The target is a UpxY family transcription antiterminator from Mediterranea.

Target sequence: MKSAVPPPQAAPAPRQWLVLYVKSCMERKTAQRLAAMGIESYVPVQTVTRRYSDRLKKMEQLVLPLVVFVHVTPSERRQALTLGAATRYLVLRGQHEPAVIPDEQLRQFRFMLDYSPEAVTFSSTPLAPGDPIRVIKGPLAGLEGELITLEGHHQVFIRLDLLGCAHVAIPVGFVEKRPSR

Starting binder: DDEEKEKFERLKNFLLRQFGGKDEKIEKRFDELLKDITLEEFEELYIEYLADGDPEKFLKRLEEKYRRKRQ

In silico complex, binder last:
């Protein structure tokens, strides 16, 4: 029988960002319940300012309804599915395991939602790679993403692997091109 | 009820933005197709859309559900 003291030096299982689908309007409640279980999560909410008659009002909106990003080990992955509002993980067509969102992509996505003064659009339509850029002016300064021109408007795109892209219009003078890999 | 109607509107508005914006003909067609679809059915179609990103497949699935409800 092994000692009650766990073996030293065991590396913890790496956490991965997965996409958990939940029932409508249960995104924040699910995130609260995950936090109570010690599981980190992210609900893709943006605070935007909207004009109402003669006033400006801050509103929260879900950029991706029904989605909670969860940062999980394999054990926590199973635990999160025990929540009553949780339905399933995103599994891409032809795959058997949940899709993993790269940490860097999620960091840039969260940055865009936190700092964009304009409503961020999420598009599930596949897009060809754009020019790699960094934003150097404005509220999104420091953001790294891709620049694509859509219908005469420049857009900064943040890819979330095969799930889609978050994007918002940006003046071309606010970005600088990064070297392609 | 009003809460369920709001949930439908939130998902509908997200999808209309994906499908080329606020075309009144498309919005009217959505309203027609959604009349007999439950929220649970709509959520499943939405989740399937997020997985493949294909508006044509989504609309085909929605129309198939609408026709079955009308038989």
């Amino acid at each position: 029988m092994k000692s009650a003291v766990p073996p030293p030096q065991a590396a913890p299982a790496p956490r991965q960002w997965l996409v958990l689908y939940v029932k409508s309007c249960m995104e924040r409640k699910t995130a609260q319940r995950l936090a109570a279980m010690g599981i980190e999560s992210y609900v893709p909410v943006q605070t935007v300012t909207r004009r109402y008659s003669d006033r400006l009002k801050k509103m929260e909106q879900l950029v991706l309804p029904l989605v909670v990003f969860v940062h999980v080990t394999p054990s926590e992955r199973r635990q999160a599915l025990t929540l009553g509002a949780a339905t399933r993980y995103l599994v891409l067509r032809g795959q058997h395991e949940p899709a993993v969102i790269p940490d860097e992509q999620l960091r840039q996505f969260r940055f865009m939602l936190d700092y964009s003064p304009e409503a961020v659009t999420f598009s599930s339509t596949p897009l060809a790679p754009g020019d790699p850029i960094r934003v150097i002016k404005g509220p999104l300064a420091g953001l790294e993403g891709e620049l694509i021109t859509l219908e005469g408007h420049h857009q900064v795109f943040i890819r979330l692997d095969l799930l889609g892209c978050a994007h918002v219009a940006i003046p071309v003078g606010f970005v600088e091109k990064r070297p392609s890999r | 009820d009003d809460e369920e109607k709001e949930k439908f509107e939130r998902l509908k508005n997200f999808l209309l933005r994906q499908f080329g914006g606020k075309d009144e003909k498309i919005e009217k067609r959505f309203d027609e197709l959604l009349k007999d679809i439950t929220l649970e059915e709509f959520e499943e179609l939405y989740i399937e859309y997020l997985a493949d990103g294909d508006p044509e497949k989504f609309l085909k699935r929605l129309e198939e559900k609408y026709r079955r409800k009308r038989q």

Every structure and outcome here is a model's prediction, and experiments might show something different.

## Arg17Gln, Tyr46Ala and Lys65Val

We begin with three substitutions in the binder: Arg17Gln, Tyr46Ala and Lys65Val. Tyr46, in helix 3, rests against the target's Pro65 and Leu66 and hydrogen-bonds to the Pro65 backbone. Arg17 and Lys65 make no lasting contact.

Together, they presumably make a better binder than the starting design, so this variant becomes the parent, our best so far. Ala46 only grazes the target's Leu66, Gln17 brushes its Thr121, and Val65 stays clear. Elsewhere, the binder loses some packing on Ser24 and Leu66 but gains contacts with Lys23, Thr87 and Thr125. Removing the ring may let helix 3 settle differently, though we cannot credit any single substitution.

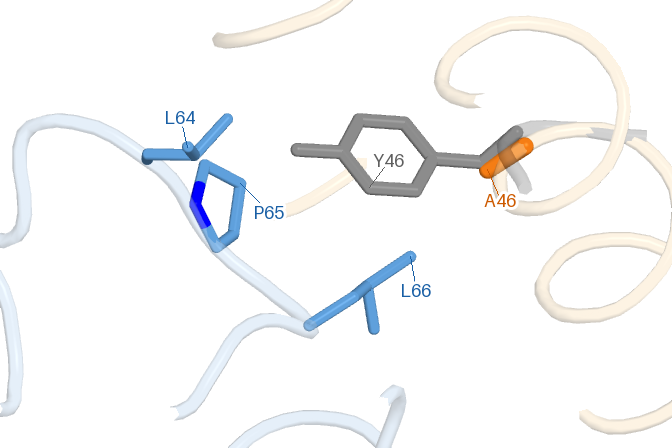
Tyr46Ala beside the target's Leu64, Pro65 and Leu66, with the old side chain gray, the new one orange and target residues blue. Throughout, dashed lines are the polar contacts of just the one model drawn; some don't hold up in repeat predictions, and the text doesn't count them.

## Leu11Ala

Leu11Ala shortens a helix 1 side chain that leans on the target's Leu66.

In the parent, this seems highly unfavorable to predicted binding, and we drop it. The model cannot place the variant reliably. Alanine is probably too small to keep this hydrophobic contact.

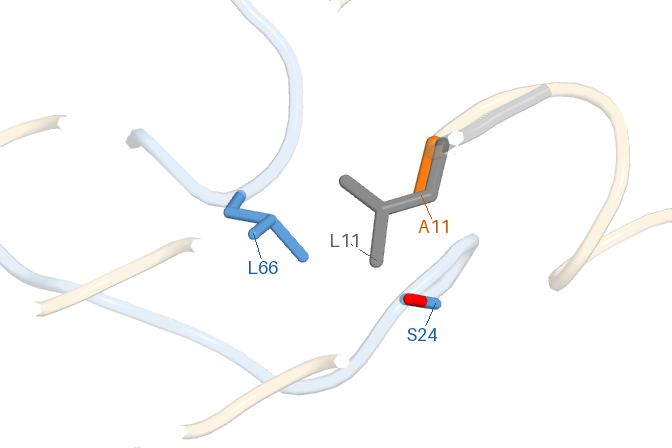
Leu11Ala with the target's Ser24 and Leu66.

## Glu43Lys and Glu48Arg

Glu43Lys and Glu48Arg reverse two charges in helix 3. Glu43 lies against the target's Lys23 and Ser24, hydrogen-bonding to the Ser24 backbone, while Glu48 just reaches Arg88.

If tested, the pair is expected to come out far behind the parent, which we keep. No dependable binding geometry emerges. Positive charges near the target's lysine and arginine could be repelled, and either substitution may be responsible.

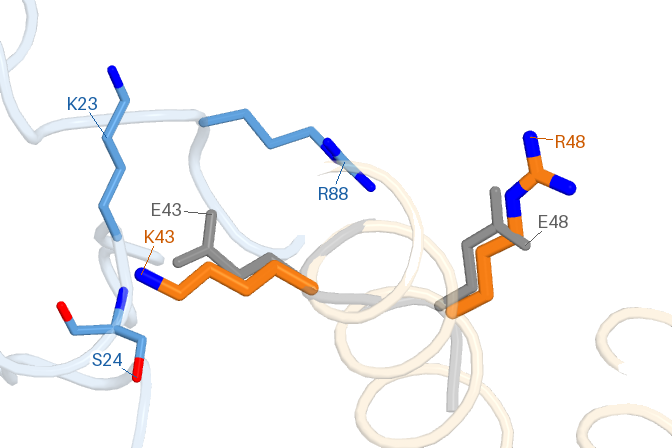
Glu43Lys and Glu48Arg, overlaid on the parent's pose, with the target's Lys23, Ser24 and Arg88.

## Ala51Gly and Asp52Glu

Next come Ala51Gly and Asp52Glu, also in helix 3. Ala51 skims the target's Tyr21 and Leu90, and Asp52 has no regular partner.

With these in place, the parent is predicted to be roughly matched as a binder, and it stays. Gly51 keeps the same faint contacts, while the longer Glu52 forms a salt bridge with the target's Arg93. That bridge may be worth little, or glycine's cost to the helix may cancel it.

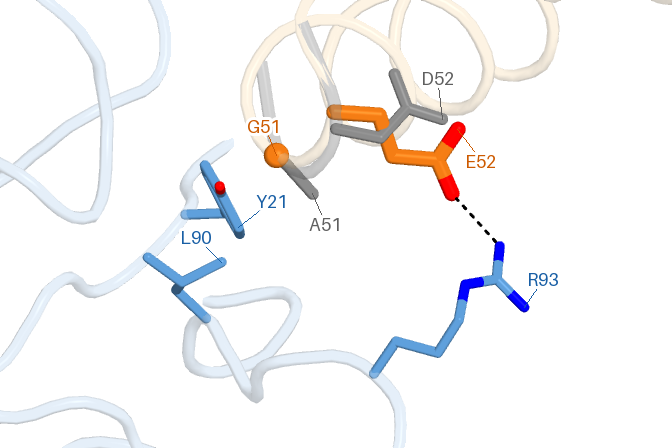
Ala51Gly and Asp52Glu with the target's Tyr21, Leu90 and Arg93.

## Glu43Arg and Leu50Glu

Glu43Arg replaces the glutamate beside the target's Lys23 and Ser24, and Leu50Glu replaces a leucine nestled against its Tyr21 and Leu66.

The forecast for this pair: probable severe impairment, so the parent stands. The variant's placement is uncertain. Burying a carboxylate among hydrophobic residues is usually costly, but arginine beside Lys23 could hurt too.

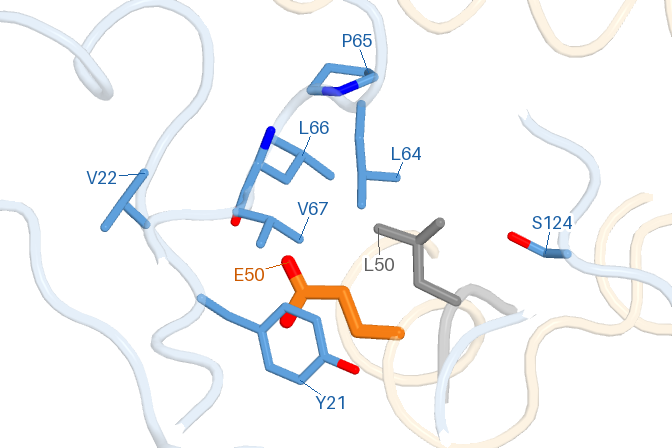
Leu50Glu, overlaid on the parent's pose, among target residues including Tyr21, Leu64, Pro65 and Leu66.

## Phe14Leu

Phe14Leu changes the helix 1 ring that sits on the target's Pro65.

Relative to the parent, it seems to disfavor complex formation in the model, and we leave it behind. Leu14 still contacts Pro65, so the contacts alone do not explain the loss. A flat aromatic face may simply cover proline better.

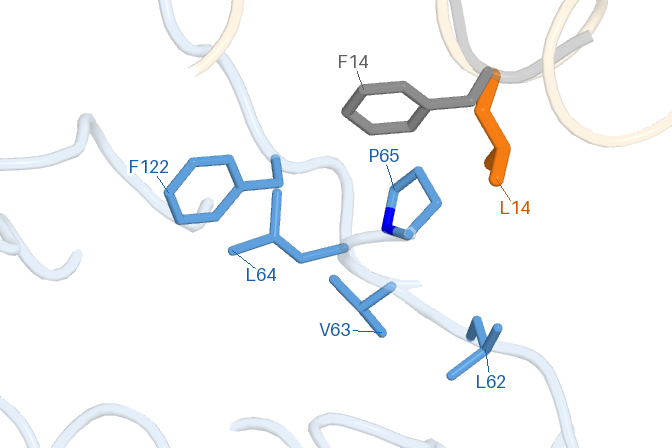
Phe14Leu with the target's Leu62, Val63, Leu64, Pro65 and Phe122.

## Ile47Trp and Glu48Gln

Now take Ile47Trp with Glu48Gln. Ile47, in helix 3, contacts the target's Tyr21 and Thr87, and Glu48 lightly touches Arg88.

For predicted binding, the pair presumably makes this variant superior to the parent, and it takes over that role. Trp47 spreads across the target's Tyr21, Val22, Lys23, Leu66 and Thr87. Its side chain hydrogen-bonds to the backbone at Val22 and Leu66, and its own backbone bonds to Tyr21. Gln48 still just grazes Arg88, and the binder's Leu50 lets go of Leu66. The indole, a broad surface with a hydrogen-bond donor, is a plausible explanation, although this variant does not isolate it.

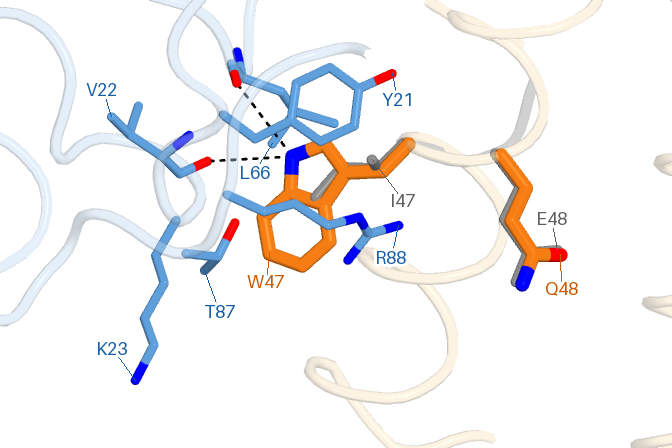
Ile47Trp and Glu48Gln with the target's Tyr21, Val22, Lys23, Leu66, Thr87 and Arg88.

## Ala51Val

Ala51Val enlarges a residue that now brushes the target's Tyr21 and the stretch from Leu90 to Arg93.

Placed in the parent, it seems unfavorable to computed binding and is not kept. Val51 gains no firm contact and loses touch with Leu90. Since glycine was tolerated alongside Asp52Glu, space may be limited here, and valine's branching also suits helices poorly.

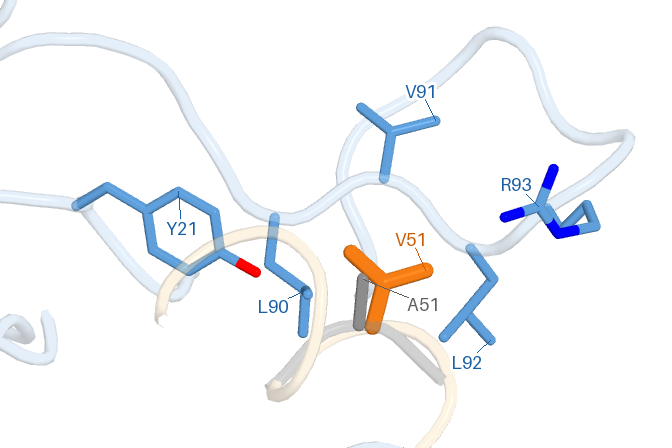
Ala51Val with the target's Tyr21, Leu90, Val91, Leu92 and Arg93.

## Glu43Gln and Trp47Phe

Glu43Gln removes the charge next to the target's Lys23 and Ser24. Trp47Phe replaces the indole that spans its Tyr21 to Lys23, Leu66 and Thr87.

In a test, this variant is predicted to finish far behind the parent, which remains. Gln43 preserves the glutamate's contacts, but Phe47 lies only against Tyr21 and Arg88, without the hydrogen bonds. That suggests the loss of the indole matters, though the missing charge may contribute.

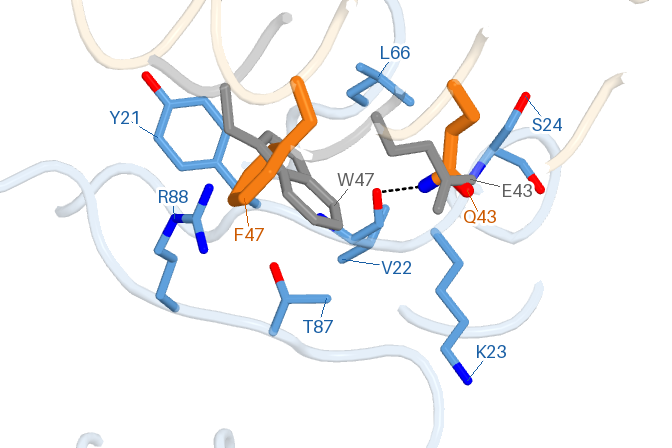
Trp47Phe and Glu43Gln with the target's Tyr21 through Ser24, Leu66, Thr87 and Arg88.

## Glu43His and Trp47Thr

Glu43His and Trp47Thr revisit those positions, replacing the glutamate bonded to the target's Ser24 and the tryptophan bonded to its Val22 and Leu66.

If they go ahead, the parent is expected to be by far the better binder, so we retain it. The model finds no convincing arrangement. Threonine probably cannot fill the indole's space, and we cannot separate histidine's effect.

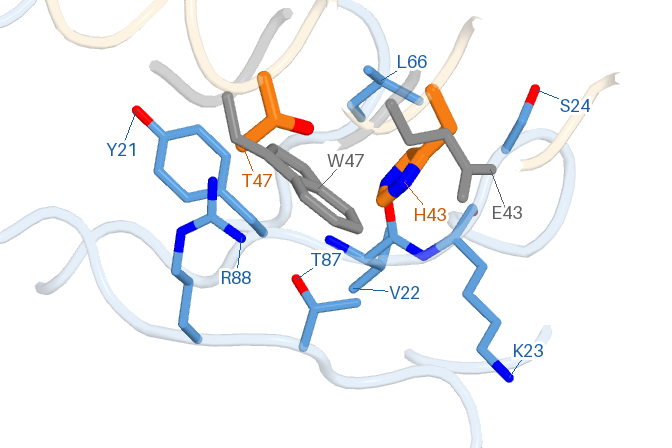
Trp47Thr and Glu43His with the target's Tyr21 through Ser24, Leu66, Thr87 and Arg88.

## Pro55Lys

Pro55Lys alters a helix 4 residue in glancing contact with the target's Thr125.

The prediction for this substitution: probable impairment, and the parent is unchanged. Lys55 actually lies more firmly against Thr125, so contacts do not account for the result. Perhaps proline's rigidity helps shape this end of the helix.

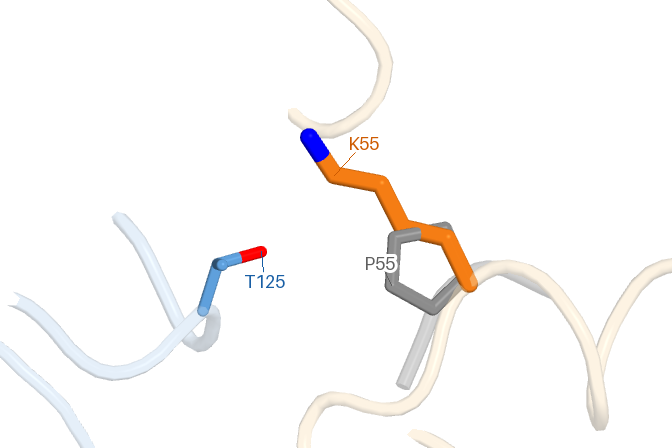
Pro55Lys with the target's Thr125.

## Leu11Lys

Leu11Lys puts a charge where the binder's leucine meets the target's Leu66.

Compared with the parent, it seems to strongly disfavor the modelled complex, and we discard it. No trustworthy pose is found. Lysine has the length that alanine lacked, so hydrophobic character probably matters as well as size.

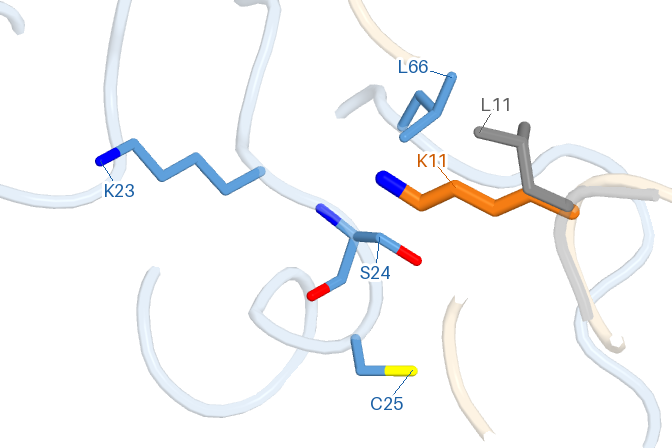
Leu11Lys, overlaid on the parent's pose, with the target's Lys23, Ser24, Cys25 and Leu66.

## Gln18Thr, Glu43Asn and Tyr49Gln

Gln18Thr, Glu43Asn and Tyr49Gln each replace a hydrogen-bonding residue. Gln18, in helix 1, bonds to the target's backbone at Phe122 and Ser124, and Glu43 does so at Ser24. Tyr49, in helix 3, rests on Ser124 and bonds to Thr125.

The trio presumably leaves the binder far inferior to the parent in predicted binding, and we do not carry it forward. Its position on the target is unresolved. The shorter side chains may fall short of their partners, but we cannot apportion the loss.

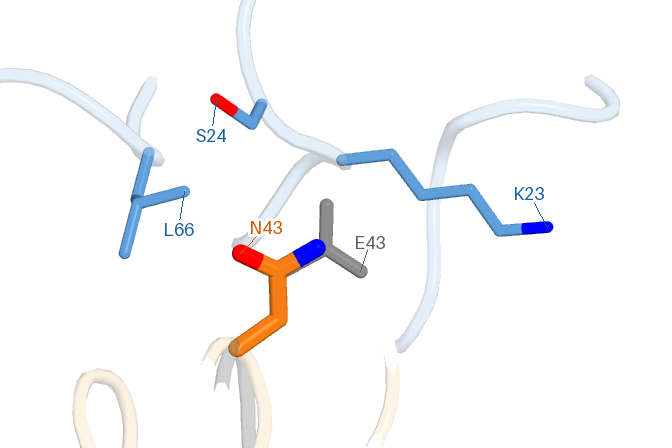
Glu43Asn, overlaid on the parent's pose, with the target's Lys23, Ser24 and Leu66.

## Arg10Gln and Trp47Met

Arg10Gln changes a helix 1 residue lying against the target's Cys25. Trp47Met swaps the indole between its Tyr21 and Leu66 for a flexible chain.

In the parent, the pair seems unfavorable to predicted binding, so neither is adopted. Gln10 only skims the target's Cys25, Leu62 and Pro65. Met47 keeps its backbone bond to Tyr21 and contacts Tyr21, Thr87 and Arg88, but gives up Val22, Lys23 and Leu66. The binder's Glu43 gains a bond to the Ser24 side chain, which apparently cannot offset the looser fit at both positions.

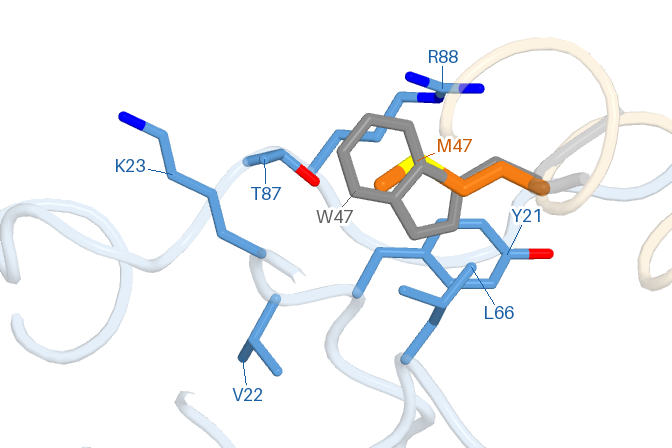
Trp47Met with the target's Tyr21, Val22, Lys23, Leu66, Thr87 and Arg88.

## Leu11Ile

Leu11Ile moves the branch point of the side chain resting on the target's Leu66.

If tested, it should come out ahead of the parent, the model predicts, and it becomes the new parent. Ile11 keeps Leu66 and also reaches Ser24. Nearby, the binder's Lys7 now contacts Ser24, and its Arg10 contacts Pro65. Unlike alanine or lysine, isoleucine preserves the hydrophobic bulk, and its shape may seat helix 1 more snugly.

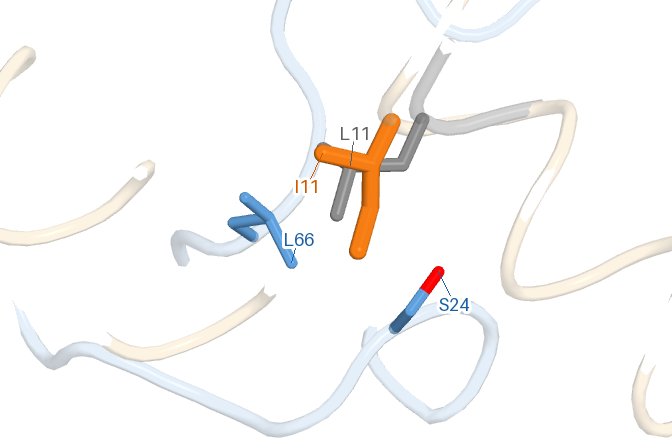
Leu11Ile with the target's Ser24 and Leu66.

## Tyr49Ser

Tyr49Ser shrinks the residue that lies on the target's Ser124 and hydrogen-bonds to Thr125.

With this substitution, the parent is expected to remain much the stronger binder, and we keep it. Ser49 makes no lasting contact, probably because its hydroxyl cannot reach without the ring. The binder's Gln18 gains a bond to Ser124, but its Glu43 loses packing on Ser24, and its Arg10 approaches the target's like-charged Arg28.

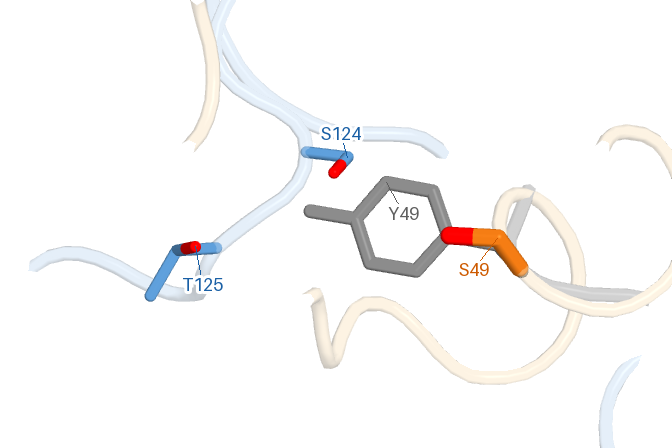
Tyr49Ser with the target's Ser124 and Thr125.

## What the predictions favor

The best design carries Leu11Ile, Arg17Gln, Tyr46Ala, Ile47Trp, Glu48Gln and Lys65Val. It is predicted to bind far better than the starting binder, with a confidently modelled interface.

Final binder: DDEEKEKFERIKNFLLQQFGGKDEKIEKRFDELLKDITLEEFEELAWQYLADGDPEKFLKRLEEVYRRKRQ

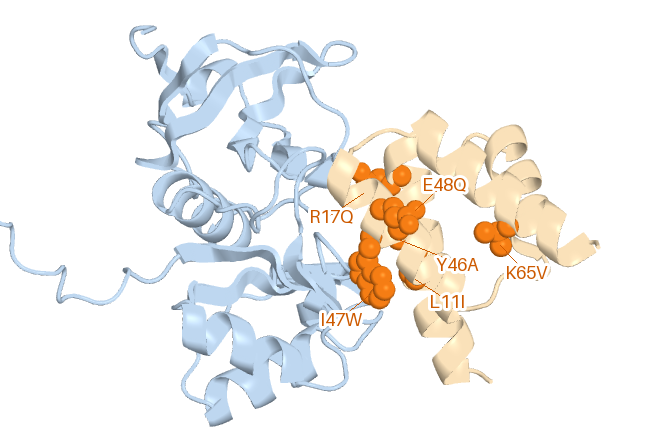
The whole final complex, with the target pale blue, the binder pale orange and the side chains that differ from the start as orange spheres.

The predictions favor a binder whose helices 1 and 3 cover the target's hydrophobic patch at Tyr21 and Leu64 to Leu66. They prefer a bulky, branched hydrophobic residue at binder position 11, with isoleucine the best tried, and an aromatic ring at 14. At 47 they favor tryptophan, which combines broad packing with hydrogen bonding to the target's backbone. Leu50 stays against Tyr21, though it was never changed alone.

Around this patch, the favored design makes polar contacts. Its Tyr49 reaches the target's Ser124 and Thr125, and its Gln17 and Gln18 bond to the backbone around Phe122. Its Glu43 sits by Lys23 and Ser24, and its Glu44 pairs with Arg88. Every variant replacing Glu43 is predicted to bind far worse, but each carries another substitution, and Glu44 is untested.

The predictions argue against a small or charged residue at 11, a short one at 49, valine at 51 and lysine at 55. More tentatively, they discourage smaller residues at 47, positive charge at 43 or 48, and a carboxylate at 50.